# Fitting an antibody Fv to a pyridoxamine 5'-phosphate oxidase domain

A phenylalanine carried on a loop is the most distinctive residue of this site, an aromatic landmark on a surface rich in aspartate and glutamate. The target is a pyridoxamine 5'-phosphate oxidase N-terminal domain-containing protein from a Dehalococcoidia bacterium, and the binder is an antibody Fv. All structures and changes in binding described here come from computation, not experiment.

Target sequence: MITASLAKFLTDFHKGVLSTRRKNGGSQLSIVTVGLVDDEICFSITERRSKFYNLMRDPICSLLVSQDDWWGYIVVEGEASLQGSFNTDPETLRNLHRTVYRETAGKDHPDWGEFDQAMIDDQRVVVSIEPETVYGTALN

Starting design: VH: EVQLQQSGAELVKAGASVKLSCPASGLRSSFSFSHWVKQRPEQGLEWIGRIFPAFGDTKFDPKFQGKATITADTSSNTAYLQLSSLTSEDTAVYYCARSKQGPREYWGQGTTLTVSS VL: DIQMTQSSSSFSVSLGDRVTITCKATEDRSYLRAWYQQKPGSAPRLLISGTSRLRTGVPSRFSGSGSGKDYTLSITSLQTEDVATYYCQQMPLDQVTFGGGTKLEIK

Predicted structure:
């Protein structure tokens, strides 16, 4: 469940560090741009990146989102759900990518046709995390 | 652990409507499809349709257009199948299914619907 | 309309047999393919996704393979508990299609 303070923080800050589990059990860290959609924390990745394969094998992940000055941050732990061409029809996937873009960028894309084609060409996948555990200095 | 706990068996008269439910636990994402599948006695599986709960967006097999309505309540993590103008052809077991990472990974136990004349 | 064709509606088999069930898909997309097992009175169980990816808890005597639009489910040493109906499935771009099913029956 996302609290009002977490929702406010994610409206202002979108750059996060995602931790996924490697096959050997180690952590893989990467940068993602996040947005809040319907109480889910969402971001886009490509099918050919390590984080995609890690999440397909093990959906447990952690996400840190920080203020620009690093004095305030939140950490979200939970399980990821993935929507891509492998499990989602083109029309739903297009709508999902557009919605995630609006929430990460805070605006409409200037050319949705170009955006839609880029999502297809890059084989983009939407990752969504329902928060199970949330902590951090920016929630008090 | 994910569990889909479908509503109990229904005996309904021809011409009526019925609404079947599929509350889920262990999987709360509105970003996972909820599917409904029909199986008449001693017959194969028929996909009815699905909903993407975050958008309320539905798709149906053409055979079920006008017969079936699929809805979801994200606050209760429950998907619903409503069937209208019931006939004996609607007598079947109805399964709900959800996916997290792949094709329909989790299935409910099925709800038996019997349509009486 | 998208169509799925399974090799047979039933097979008479003996315990220990190698059994192969084939399915022809309308599209060559390996990650959209799956095999399900269904026993009488039970919901279907996902055995294989992505043409060959065996699901956790499924015995290793099950395997999947495929080339182009054709893919198969193989059981290398049939056990009593493998007597069931098997369905192939492909998720087309705008709807889901199951094959007609192949029932295994002990001779």
């Amino acid at each position: 469940m996302i609290t009002a303070s977490l929702a406010k923080f994610l409206t202002d800050f979108h750059k996060g560090v995602l931790s996924t589990r490697r096959k050997n059990g180690g952590s893989q860290l990467s940068i993602v741009t996040v947005g809040l959609v319907d109480d889910e924390i969402c971001f886009s990745i490509t099918e050919r990146r390590s984080k995609f394969y890690n999440l397909m094998r093990d959906p447990i992940c952690s996400l840190l989102v920080s203020q620009d000055d690093w004095w305030g941050y939140i950490v979200v732990e939970g399980e990821a759900s993935l929507q891509g061409s492998f499990n989602t029809d083109p029309e739903t996937l297009r709508n999902l990518h557009r919605t995630v873009y609006r929430e990460t960028a805070g605006k409409d894309h200037p050319d949705w046709g170009e955006f839609d084609q880029a999502m297809i060409d890059d084989q983009r996948v939407v990752v969504s995390i329902e928060p199970e555990t949330v902590y951090g200095t920016a929630l008090n | 652990e994910v569990q889909l706990q479908q509503s109990g068996a229904e005996l309904v008269k021809a011409g009526a409507s019925v609404k079947l439910s599929c509350p889920a636990s262990g999987l709360r994402s509105s970003f996972s499809f909820s599917h409904w599948v029909k199986q008449r006695p001693e017959q194969g599986l028929e996909w009815i349709g699905r909903i993407f709960p975050a958008f309320g967006d539905t798709k149906f097999d053409p055979k079920f257009q006008g017969k079936a309505t699929i809805t979801a309540d994200t606050s209760s993590n429950t998907a619903y199948l409503q069937l209208s103008s019931l006939t004996s052809e609607d007598t079947a077991v109805y399964y709900c299914a959800r996916s997290k990472q792949g094709p329909r990974e989790y299935w409910g136990q099925g709800t038996t619907l019997t349509v009486s004349s | 309309d998208i169509q799925m064709t399974q090799s047979s509606s039933s097979f008479s088999v003996s315990l220990g047999d190698r059994v192969t069930i084939t399915c022809k898909a309308t599209e060559d997309r390996s990650y959209l393919r799956a095999w399900y097992q269904q026993k009488p009175g039970s919901a279907p169980r996902l055995l294989i996704s992505g043409t060959s990816r065996l699901r956790t808890g499924v015995p290793s005597r099950f395997s999947g393979s495929g080339s182009g639009k054709d893919y198969t489910l193989s059981i290398t040493s049939l056990q009593t508990e493998d007597v069931a109906t098997y369905y192939c499935q492909q998720m087309p771009l705008d709807q889901v299609t199951f094959g007609g099913g192949t029932k295994l029956e002990i001779k």

Numbering runs sequentially along each chain rather than following an antibody scheme. Binder residues are marked VH or VL, and unmarked residues belong to the target.

## 1. VH A54K/K100R and VL L93K

In the starting design, VH Ala54 grazes Asp38, VH Lys100 forms a salt bridge with Glu79, and VL Leu93 rests on Pro90. Replacing all three gives a predicted gain, and the variant becomes the working design.

The pose shifts. VH Lys54 pairs with Asp38, VH Arg100 lies against Ser81 and pairs with Glu130, and VL Lys93 has no lasting contact. Better matching of the target's acidic groups is a plausible cause, although no single substitution can be credited.

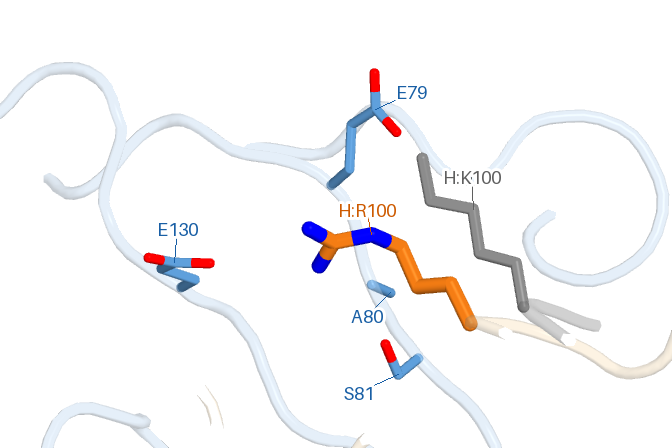
VH K100R near Glu79, Ser81 and Glu130, with the old side chain in gray, the new one in orange and target residues in blue. These views use one predicted model apiece and draw its polar contacts as dashes; the text counts only contacts that most of the models share.

## 2. VH F31W/F55Y

VH Phe31 sits among Val37, Cys42, Leu96 and Ser128, while VH Phe55 lies on the helical residues Asn95 and Leu96. Enlarging both side chains is expected to reduce affinity, so the phenylalanines stay.

The new rings keep these partners, and VH Tyr55 adds a hydrogen bond to Thr99, though VL Arg53 loses one to the Met56 backbone. The extra bulk may fit less comfortably around Leu96, but the contacts offer no clear explanation.

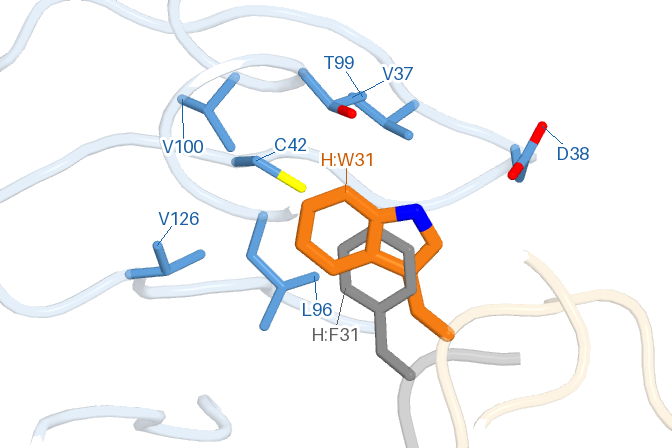
VH F31W among Val37, Cys42, Leu96 and Val126.

## 3. VL R29Y

This step puts tyrosine in place of VL Arg29, which leans on Phe86, the loop phenylalanine. The variant scores level with the working design and is not adopted.

In a shifted pose, the tyrosine reaches both Met56 and Phe86, while VL Leu32 leaves Phe86 and VH Phe33 leaves Thr88. The contacts gained and lost appear to cancel.

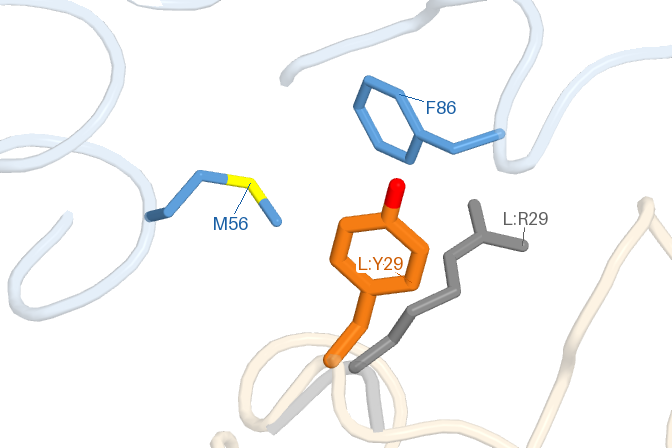
VL R29Y beside Met56 and Phe86, with the old binder laid onto the new pose.

## 4. VH Q101P and VL D94G

VH Gln101 hydrogen-bonds to the Leu55 backbone and touches Pro59, whereas VL Asp94 only brushes Ser85 and Phe86. With proline and glycine in their places, the variant scores above the working design and succeeds it.

VH Pro101 lies against Gln83 and makes a backbone hydrogen bond to Ser81. Further along CDR-H3, VH Pro103 meets Glu79 and VH Arg104 gains a salt bridge with Glu132. VL Gly94 only skims Asn87 and Thr88. Proline may hold the loop in a suitable shape, and removing an aspartate may ease repulsion from an acidic target, but these effects cannot be separated.

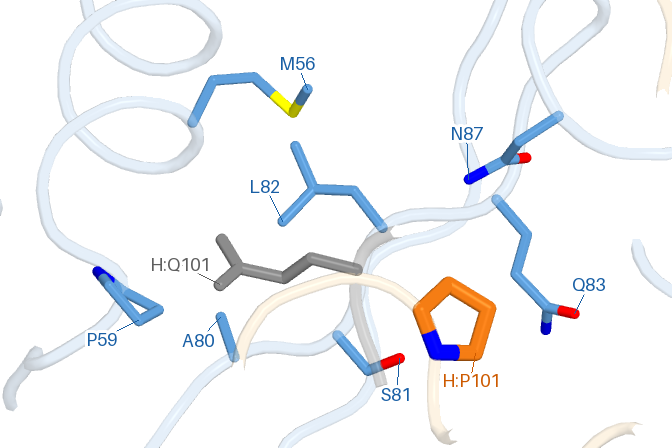
VH Q101P with Pro59, Ser81 and Gln83.

## 5. VH F31Y and VL P92V

VH Phe31 is surrounded by Val37, Glu40, Cys42, Leu96 and Ser128, and VL Pro92 makes glancing contact with Phe86. The two substitutions bring a large predicted loss and are discarded.

VH Tyr31 keeps the same neighbours and hydrogen-bonds to Ser128, while VL Val92 has no stable partner. Burying a hydroxyl in a largely apolar patch may cost more than that bond repays. Alternatively, losing the proline may unsettle CDR-L3.

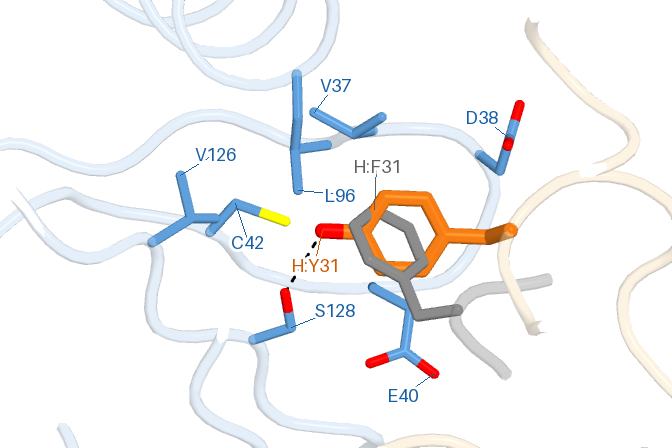
VH F31Y among Val37, Glu40, Cys42, Leu96 and Ser128.

## 6. VH F55T

Here threonine replaces VH Phe55, whose ring covers Asn95 and Leu96. This is expected to reduce affinity sharply, and the working design stands.

No reliable pose emerges, so new contacts cannot be assigned. Because the substitution is made alone, however, the loss belongs to this position. A short, polar side chain probably cannot cover the helix as the broad ring does.

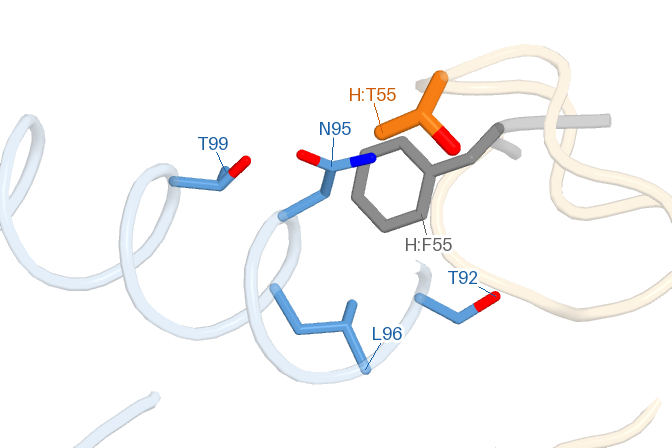
VH F55T next to Thr92, Asn95, Leu96 and Thr99.

## 7. VH F55T/R104S and VL M91L

The same threonine is now combined with changes at VH Arg104, which pairs with Glu79 and Glu132, and VL Met91, which touches Asn87. The variant scores far below the working design and is set aside.

Again the complex cannot be modelled with confidence. Removing VH Phe55 from Asn95 and Leu96 could account for the result by itself, so the step shows only that the other substitutions fail to compensate.

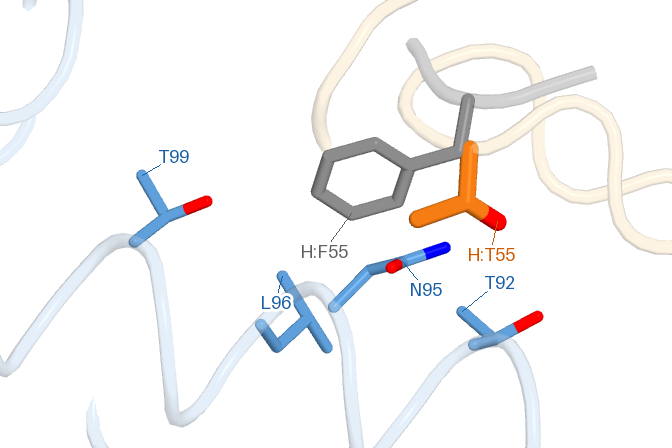
VH F55T near Asn95 and Leu96, with the variant laid onto the earlier design's pose.

## 8. VH S32Y/F33Y

In CDR-H1, VH Ser32 has no consistent contact and VH Phe33 rests on Gln83. Tyrosines at both positions are expected to enhance affinity, and they enter the working design.

VH Tyr32 lies against Glu130 and hydrogen-bonds to it, while VH Tyr33 keeps the ring contact with Gln83 and adds a hydrogen bond. VH Arg100 also gains a bond to Ser128. The pair probably suits these strand residues because tyrosine offers both a flat face and a hydroxyl for polar partners.

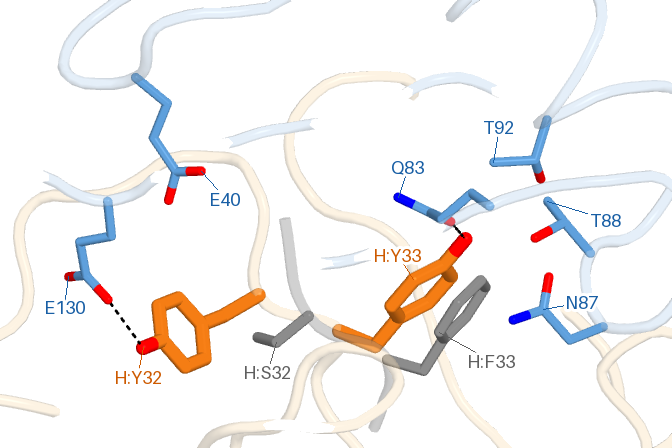
VH S32Y/F33Y with Gln83, Thr92 and Glu130.

## 9. VH Y33H/R100Q

VH Tyr33 engages Gln83, and VH Arg100 bridges Glu40 and Glu130 while contacting Ser81 and Ser128. A large predicted loss follows their replacement, and neither substitution is kept.

VH His33 retains a hydrogen bond to Gln83 but loses the packing. VH Gln100 still reaches Ser81 and Ser128 but, being neutral, forms no salt bridges. The missing charge between the glutamates is a likely cause, though the smaller ring may contribute.

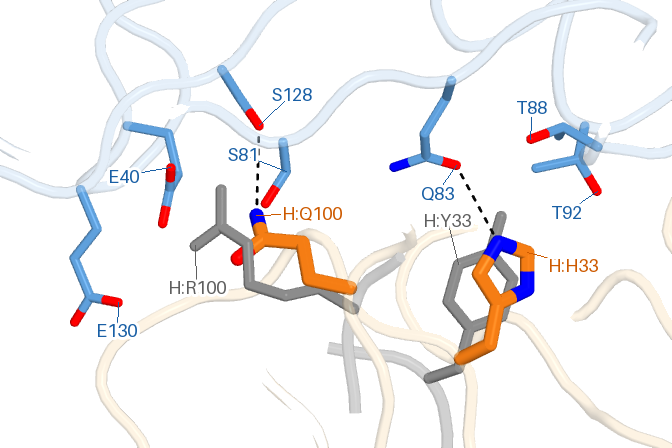
VH Y33H/R100Q with Glu40, Gln83, Ser128 and Glu130.

## 10. VH S30M and VL L32Q

VH Ser30 touches and hydrogen-bonds to Asp38, and VL Leu32 lies across Phe86 and Asn87. Methionine and glutamine leave predicted binding essentially unchanged, so the working design is retained.

VH Met30 touches Asp38 without the hydrogen bond, VL Gln32 keeps only Asn87, and VH Arg100 loses its bonds to Ser128. The lost interactions seem to be minor or readily offset.

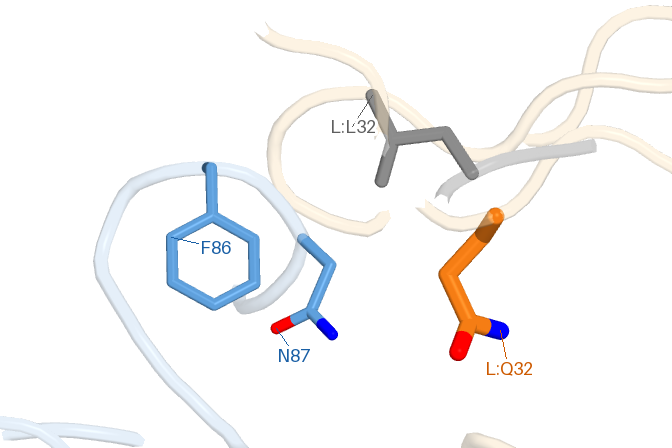
VL L32Q beside Phe86 and Asn87.

## 11. VH R50Y/F55M and VL R53K

Before this step, VH Arg50 hydrogen-bonds to Thr92, VH Phe55 covers Asn95 and Leu96, and VL Arg53 leans on Pro59. The triple variant scores far below the working design and is dropped.

It adopts a different pose. VH Met55 keeps Asn95 but trades Leu96 for Arg98 and Arg102, VH Tyr50 hardly reaches Glu91, and VL Lys53 has no steady partner. This is consistent with a need for phenylalanine against Leu96, although either binder arginine could also matter.

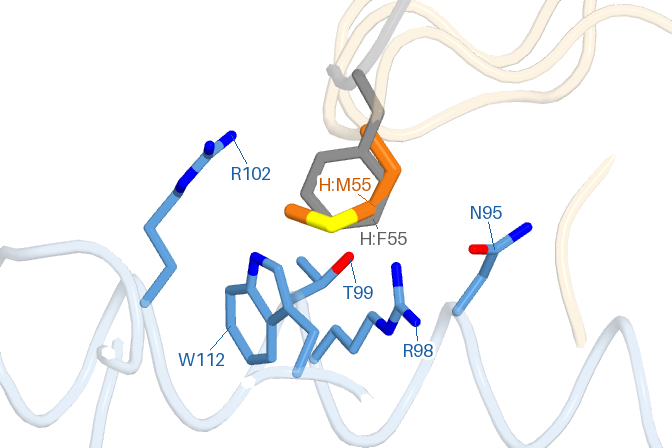
VH F55M near Asn95, Arg98 and Arg102, with the old binder laid onto the new pose.

## 12. VH D57T

VH Asp57 hydrogen-bonds to Thr92 but sits close to the negatively charged Asp89. Threonine yields a predicted gain and is carried forward.

VH Thr57 preserves the hydrogen bond and fits against Glu91 and Thr92, while VH Arg50 gains a bond to the Asn87 backbone. This lone substitution probably helps by removing charge repulsion without giving up a polar contact.

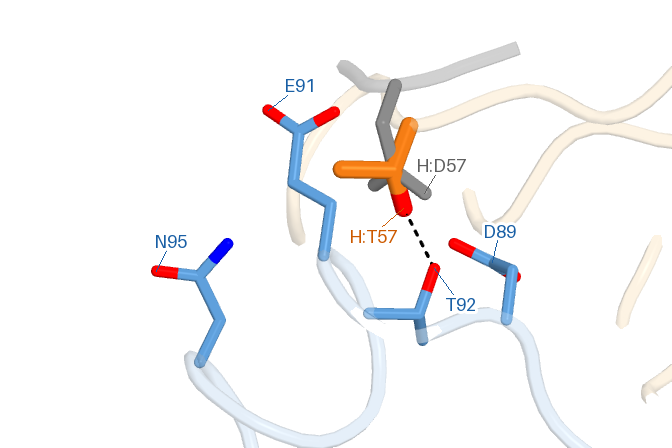
VH D57T with Asp89, Glu91 and Thr92.

## 13. VH P103V and VL R29V

VH Pro103 rests on Glu79, and VL Arg29 pairs with Glu47 while touching Phe86. With valine at both positions, the variant scores about the same as the working design, which stays in place.

VH Val103 contacts Glu79 and Ser81, VL Val29 disengages, and VH Tyr32 and VH Arg100 lose their polar links to Glu130. New backbone hydrogen bonds from VL Lys93 to Ser85 and Asp89 may make up the difference.

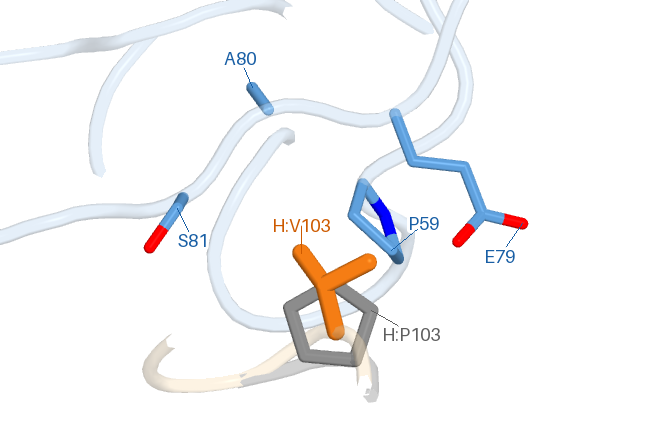
VH P103V near Pro59, Glu79 and Ser81.

## 14. VH R28V and VL P92Y

VH Arg28 lies just within reach of Met1 and Asp39, as VL Pro92 does of Phe86. Neither gain nor loss is predicted for their replacement, and the variant is not taken up.

VH Val28 and VL Tyr92 only graze Asp39 and Phe86, respectively, which suggests that both positions are peripheral. VL Pro92 therefore seems replaceable, pointing tentatively to VH F31Y as the source of the loss in step 5.

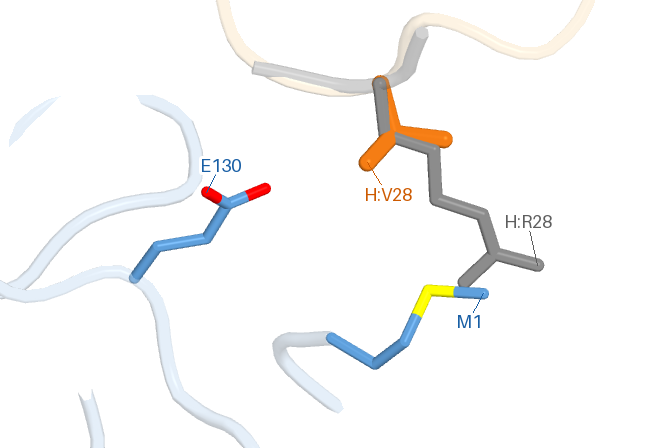
VH R28V with Met1 and Glu130.

## The best design and what the target favors

The best design is that of step 12, which carries VH S32Y/F33Y/A54K/D57T/K100R/Q101P and VL L93K/D94G. It scores far above the starting design, and its interface is modelled with confidence.

Final design: VH: EVQLQQSGAELVKAGASVKLSCPASGLRSSFYYSHWVKQRPEQGLEWIGRIFPKFGTTKFDPKFQGKATITADTSSNTAYLQLSSLTSEDTAVYYCARSRPGPREYWGQGTTLTVSS VL: DIQMTQSSSSFSVSLGDRVTITCKATEDRSYLRAWYQQKPGSAPRLLISGTSRLRTGVPSRFSGSGSGKDYTLSITSLQTEDVATYYCQQMPKGQVTFGGGTKLEIK

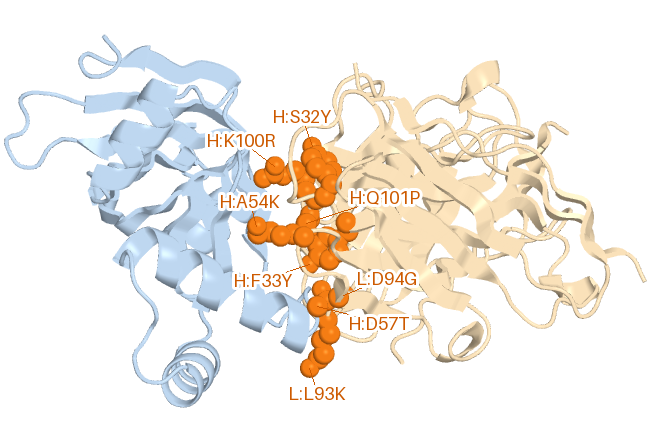
The whole final complex, with the target in pale blue, the binder in pale orange and side chains that differ from the start as orange spheres.

The predictions favor phenylalanines at VH 31 and VH 55, both against Leu96. The evidence is firmest at VH 55, where threonine alone causes a large predicted loss, but every variant that alters either ring scores below the working design.

Around this apolar centre, the favored designs meet acidic residues with positive charge: VH Lys54 at Asp38, VH Arg100 between Glu40 and Glu130, and VH Arg104 at Glu79 and Glu132. They also place tyrosines at VH 32 and VH 33 and proline at VH 101, although support for all these positions comes from combined substitutions. Near Asp89, a neutral hydrogen-bonding threonine is preferred at VH 57, while the VL contacts around Phe86 appear more tolerant of change.

The predictions thus argue against placing a carboxylate beside Asp89, and they suggest caution in neutralizing VH Arg100 or in changing the size or polarity of the two central phenylalanines.